# Nanobody design review: a BlaI/MecI/CopY family regulator

The target was a BlaI/MecI/CopY family transcriptional regulator from Oscillospiraceae.

Target sequence: MKKTALTKSESEVMYLLWHTDRALSAAEMVALSPQKTWKDSYIHLMVNSLLKKGMITPAGFVKTLRNYARTFAPCMTEEEYAQLQLRDTTIQDPALVAPFLSAMIDTADDPASMIDELIAMLQKKREKLAAKKQT

Starting nanobody, numbered sequentially along its chain: QVKLQESGGGLVQPGGSLRLSCASSVPDVIFYVVGWYRQAPGKQRELVAGIGRGGSAVYADSVKGRFTISRDDAKNTVFLQMNSLTTEDTAVYYCNAEIEYRGTIDEYWGQGTQVTVSS

Folding the sequences together gives this model.
């Protein structure tokens, strides 16, 4: 697994791929990104960049109007990528986690929604830890 | 130095069968996505069959039920079994693959193999 910085546009593409339940072609990445910050013509450069960075691999084919297009899938989960990013940050100190999360919430477009999602995630992790104690 | 080599083409009568193979010229490669394409005289190259890394296969409508693509990852070889051949299947057949070699994934084309269906 490669630890590599993503551009803003590349992060948008990876987010789409992680949140779609199938591999996507370049054309599908464009079509499923209506609020994108990048021009349609850049998709092939971004796919090539993500391939070089080891973030995606070729996966298969999907039907198009003309024939079939090649599809791509992530090489790692969103959580695995987040873990790689965290290894090189100051958040490695647990004492800094709470202030960092507070700052993220303060700058969010929808802080209440972010809080609800964090509560759900934390409850799920707590349940996994309780299950381990019973073994 | 990675090259794809097709084999198994030739002359066959209508209703006959052929089995095409596609292999890497070097060992220690990983095949990702592989496709068989064909080009008849005066026509554009078209995808005949494709197979993804997980083994999912797709087929052109004109060959469904007659052609089968398969892969043997242990031998780094991909096959196209062609049954019930007609004169419409006459073309040069090309293997195309995305291959990882020494940590890099690139696309490769074979030189092509002629398939001729004629009485």

All structures were computer models, and their binding effects were predicted rather than measured.

## CDR1, CDR2 and the target strand

Predicted binding for the swap of Y to H at position 32 showed a loss relative to the parent, here the starting nanobody. In CDR1, Y32 had rested against target T57 and P58. The smaller ring may have covered them less well, but no reliable pose emerged to show it.

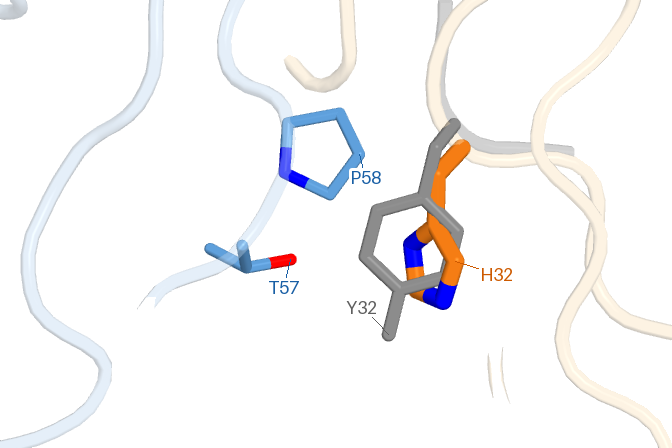
Y to H at position 32, with the old side chain gray, the new one orange, and target T57 and P58 blue. Here and below, any dashes link polar atoms that lie close in one sampled model; only those that persist from model to model count as bonds in the text.

For G to W at position 50, I to V at 105 and E to D at 107, the prediction was that binding went sharply down. Binder G50 had grazed target F61, while in CDR3, I105 had touched target P58 and E107 had paired with target R70. The variant could not be placed confidently, leaving each swap's share unknown.

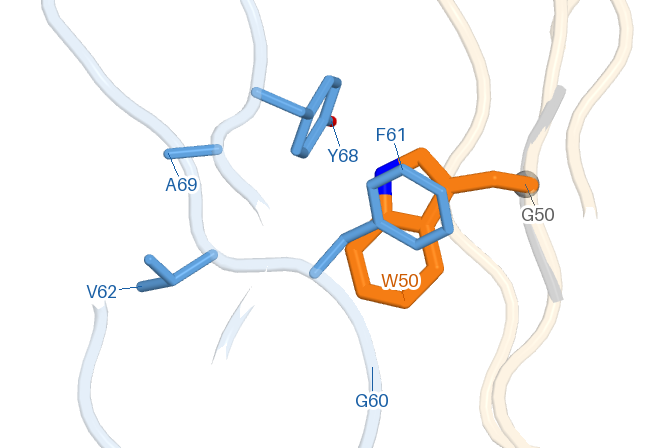
G to W at position 50, overlaid on the parent's pose near target G60, F61 and Y68.

Swapping V to S at position 33, G to W at 50 and Y to I at 59 greatly weakened modelled binding. Binder V33 had covered target P58 through F61, and binder Y59 had made a backbone hydrogen bond to target Y68. Again no dependable pose formed, casting suspicion on the bulky tryptophan shared with the previous variant.

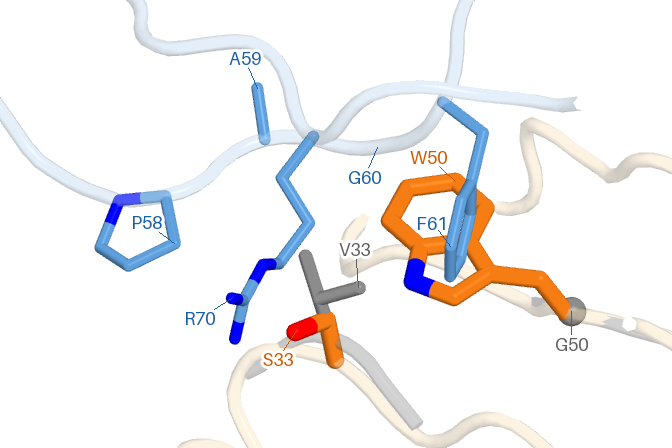
V to S at position 33 and G to W at 50, overlaid on the parent's pose near target P58 through F61.

The variant with G to S at position 52 showed poorer predicted binding. This CDR2 glycine had only skimmed target A59 and G60. With the new pose uncertain, contacts did not explain the loss.

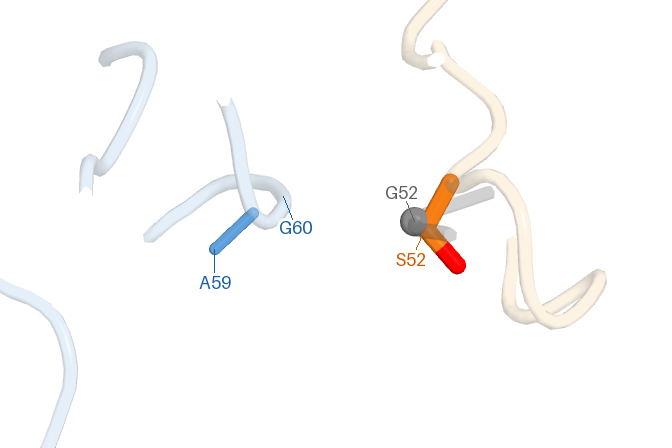
G to S at position 52, beside target A59 and G60.

Introducing Y to Q at position 32, G to P at 50 and R to Q at 53 lowered predicted affinity greatly. In the parent, Y32 had met target T57 and P58, and binder R53 had hydrogen-bonded to target A59, backbone to backbone. Losing the aromatic ring or constraining CDR2 with proline could have been responsible, but no trustworthy pose was available.

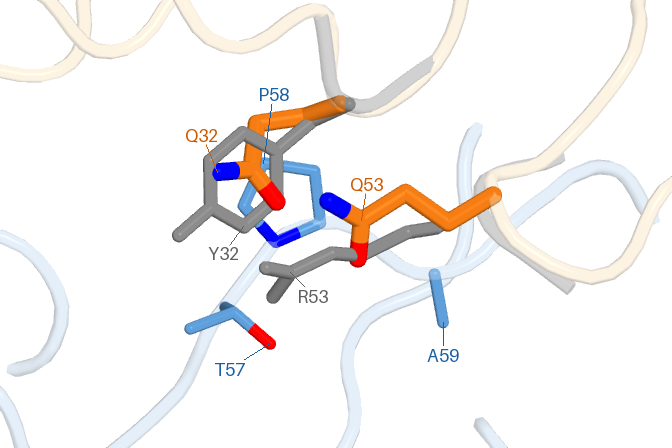
Y to Q at position 32 and R to Q at 53, overlaid on the parent's pose near target T57, P58 and A59.

With V to T at position 33, computed binding came out about equal to that of the parent, which was retained. Threonine kept contact with target P58, G60 and F61, though not A59. Its branched shape resembles valine's, which probably made the hydroxyl tolerable.

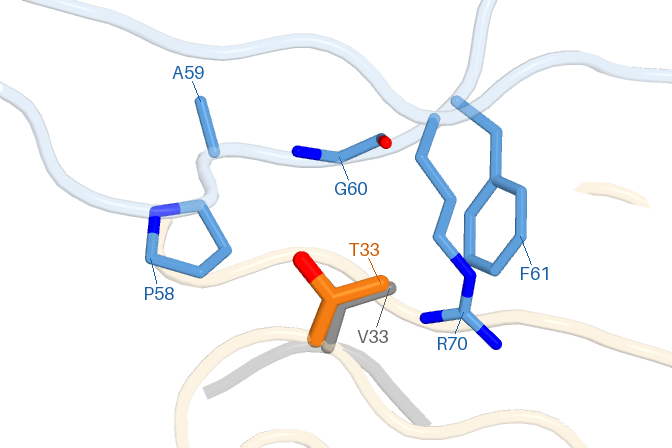
V to T at position 33, beside target P58 through F61.

## Around target P58, F61 and R70

Combining Y to H at position 32, V to T at 33 and E to D at 98 gave a predicted gain in binding, and this variant became the parent. Binder H32 now touched only target P58, and T33 only target F61. In CDR3, the shorter D98 preserved the packing against target P58 and the salt bridge to target R70.

Binder I105 also reached target L51, and framework L47 gained a backbone hydrogen bond to target N67, while binder R53 lost its bond to target A59. Since histidine alone had hurt and threonine alone had been neutral, the swaps may have reseated the binder together, although D98 was never tested alone.

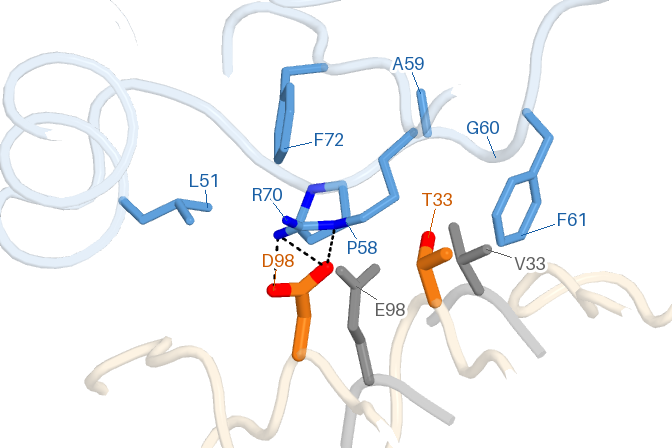
V to T at position 33 and E to D at 98, near target L51, P58, F61 and R70.

For G to D at position 52, predicted binding was up, and the swap was carried into the parent. Glycine had made no consistent contact, whereas aspartate brushed target A59, G60 and F61. Such light contact hardly explained the gain, and serine had hurt in the starting design, so charge or the changed surroundings may have mattered.

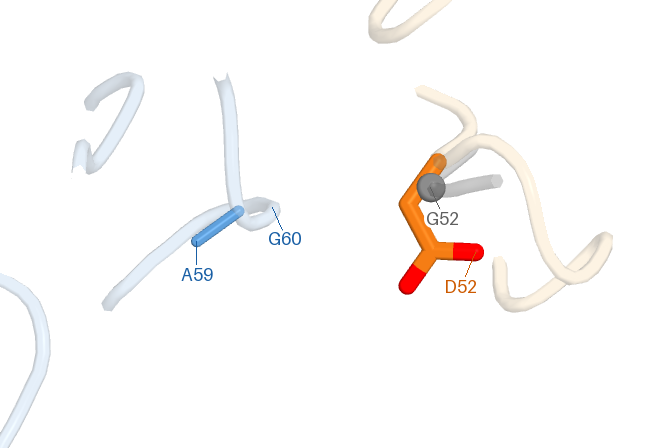
G to D at position 52, beside target A59 and G60.

Swapping T to M at position 33, I to F at 51 and I to Q at 105 severely weakened predicted binding. Methionine spread across target P58 through F61 and R70, while binder F51, like isoleucine, scarcely met target F61. Glutamine traded nonpolar contact with target L51 and P58 for a hydrogen bond to target T57. Binder R53 gained bonds to the strand, but H32 left target P58, T104 left target K52, and L47 lost its bond to target N67. The new contacts apparently could not replace the old.

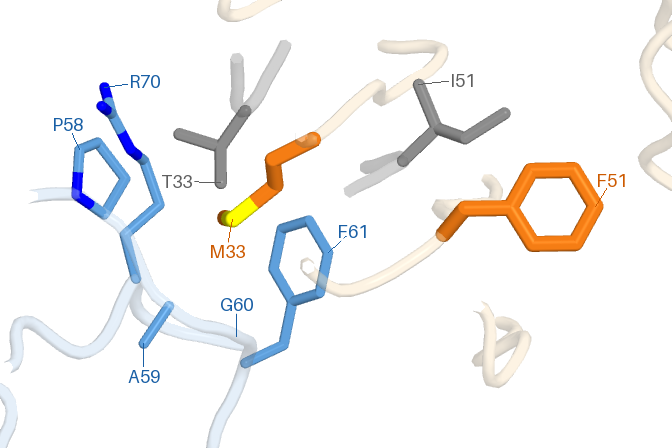
T to M at position 33 and I to F at 51, near target P58 through F61 and R70.

The variant with H to Y at position 32, T to N at 33 and D to G at 106 showed much poorer modelled binding. Tyrosine still met target P58, and asparagine added a hydrogen bond to the backbone of target G60. Glycine removed binder D106's salt bridge with target K52, a plausible cost that was not isolated.

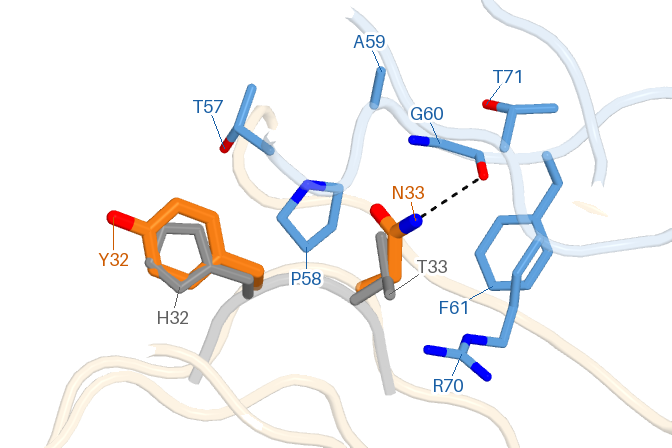
T to N at position 33 and H to Y at 32, near target T57 through F61.

## Binder position 33 and its surroundings

Introducing T to V at position 33 lowered predicted affinity steeply. Valine touched target P58 and A59 as well as F61, but binder H32, T104 and I105 lost their respective contacts with target P58, K52 and L51. Valine and threonine had been interchangeable in the starting design, so the preference for threonine seemed specific to the newer arrangement.

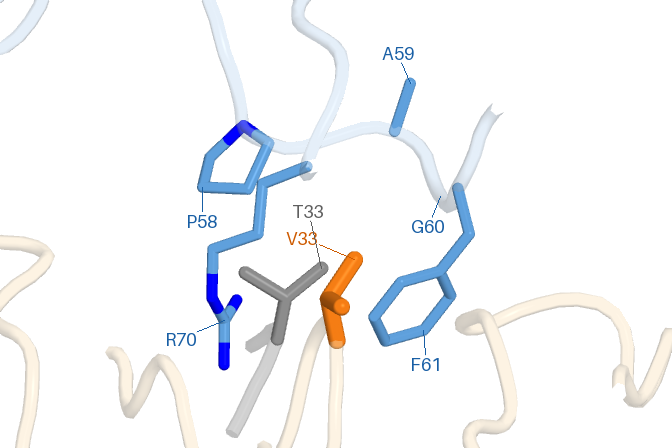
T to V at position 33, beside target P58, A59 and F61.

With T to N at position 33 alone, computed binding came out far weaker than the parent's. Asparagine retained target F61, added P58 and G60, and hydrogen-bonded to the G60 backbone. These contacts did not account for the drop, though burying an amide can cost more than its hydrogen bond repays.

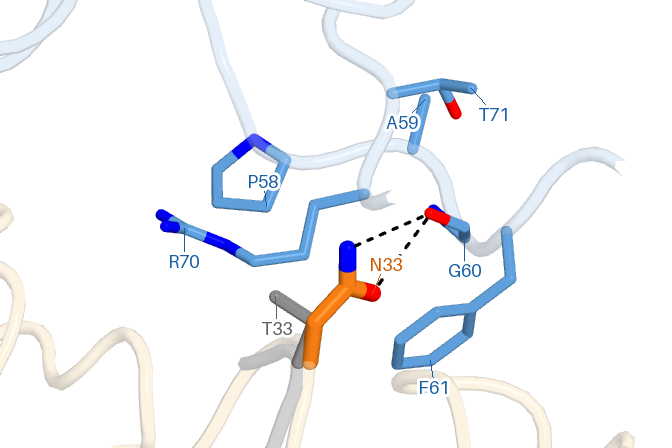
T to N at position 33, beside target P58, G60 and F61.

Predicted binding for H to Y at position 32, T to S at 33 and D to N at 98 showed a large loss. Tyrosine met target T57 instead of P58, and serine left target F61 to hydrogen-bond with target R70 and the P58 backbone. Neutral N98 replaced the salt bridge to target R70 with a hydrogen bond. Binder I105 shifted from target L51 toward T57 and C75, suggesting a wider rearrangement.

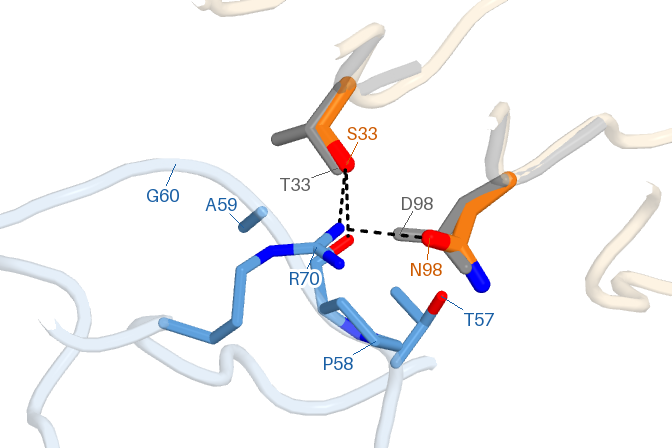
T to S at position 33 and D to N at 98, with the parent overlaid on the new pose near target P58, A59 and R70.

For G to W at position 50 alone, the prediction was that binding went far down. Glycine had lain just within reach of target F61, and tryptophan yielded no credible pose. The isolated swap suggested that this CDR2 site lacked room for a large ring.

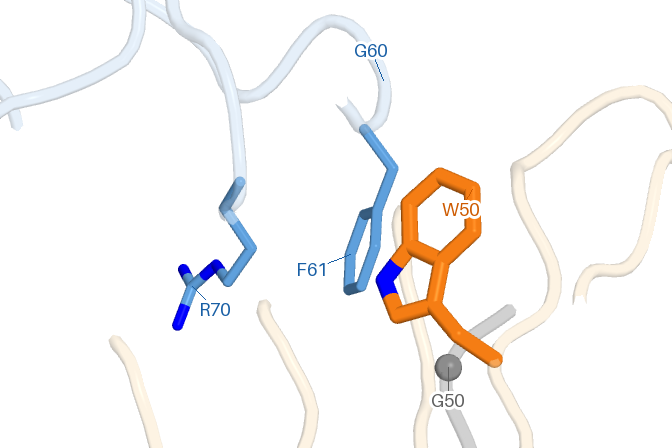
G to W at position 50, near target G60, F61 and R70.

Swapping T to K at position 33, G to A at 50 and D to T at 98 greatly weakened expected binding. The parent's T33 and G50 had faced target F61, and its D98 had paired with target R70. Adding a positive charge while removing that acid may have been unfavorable near the arginine, but the pose was too uncertain to tell.

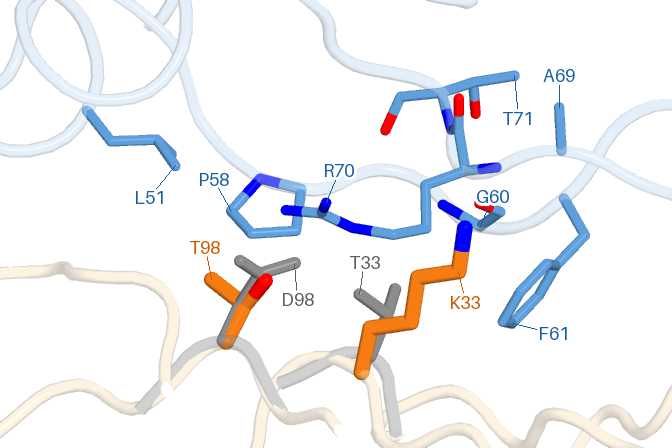
T to K at position 33 and D to T at 98, overlaid on the parent's pose near target P58, F61 and R70.

The variant with T to P at position 33 showed far poorer predicted binding. Proline contacted target P58, A59 and G60 instead of F61. As with valine, binder H32, T104 and I105 came away from target P58, K52 and L51, suggesting that position 33 influenced how CDR3 sat too.

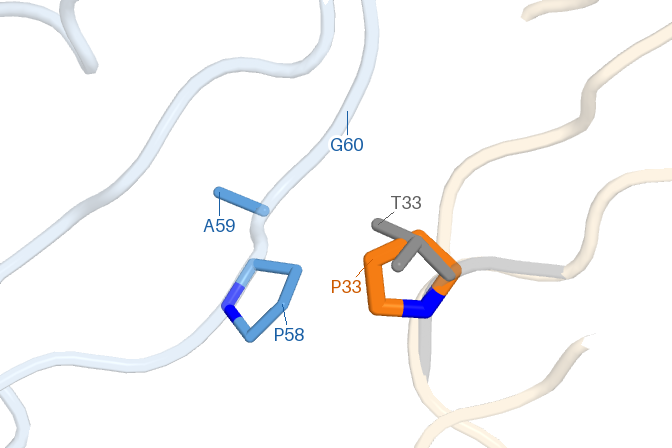
T to P at position 33, with the parent overlaid on the new pose near target P58, A59 and G60.

## CDR3 and the target helix

Introducing H to I at position 32, I to Y at 105 and D to G at 106 lowered predicted affinity. Binder I32 kept target P58, and Y105 kept target L51 and P58 while hydrogen-bonding to target R70. Binder D61 gained a salt bridge to target K63. However, target K52 lost its contacts with binder positions 104 and 106, and binder E107 stopped packing against target R70, which may have outweighed the additions.

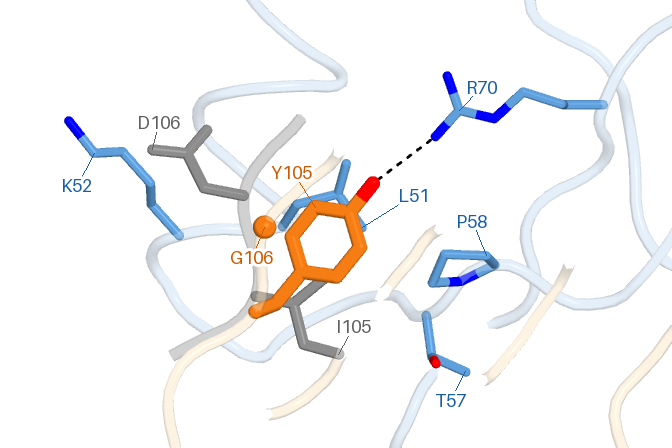
I to Y at position 105 and D to G at 106, near target L51, K52, P58 and R70.

## The whole interface

The best design carried Y to H at position 32, V to T at 33, G to D at 52 and E to D at 98. Its predicted binding was far better than the starting nanobody's, with moderate confidence in the modelled interface.

Final sequence: QVKLQESGGGLVQPGGSLRLSCASSVPDVIFHTVGWYRQAPGKQRELVAGIDRGGSAVYADSVKGRFTISRDDAKNTVFLQMNSLTTEDTAVYYCNADIEYRGTIDEYWGQGTQVTVSS

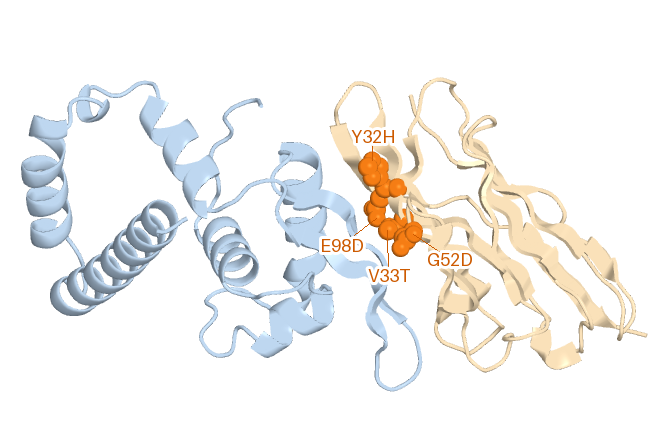
The final complex, with the target pale blue, the binder pale orange and side chains that differ from the start as orange spheres.

The predictions favored nonpolar packing flanked by acids. Binder L47 and V58 covered target F61 and Y68, binder H32 met target P58, and the aliphatic binder I105 spanned target L51 and P58. Binder D98 and E107 paired with target R70, while binder D106, with T104 alongside, engaged target K52. Support for these CDR3 preferences came only from contacts and combined swaps.

Single swaps favored aspartate at binder position 52 and, in the final background, the small, branched, polar threonine at 33 over valine, asparagine or proline. The predictions argued against bulk in place of binder G50 and, less directly, against removing the CDR3 acids or trading contact with target L51 and K52 for extra hydrogen bonds.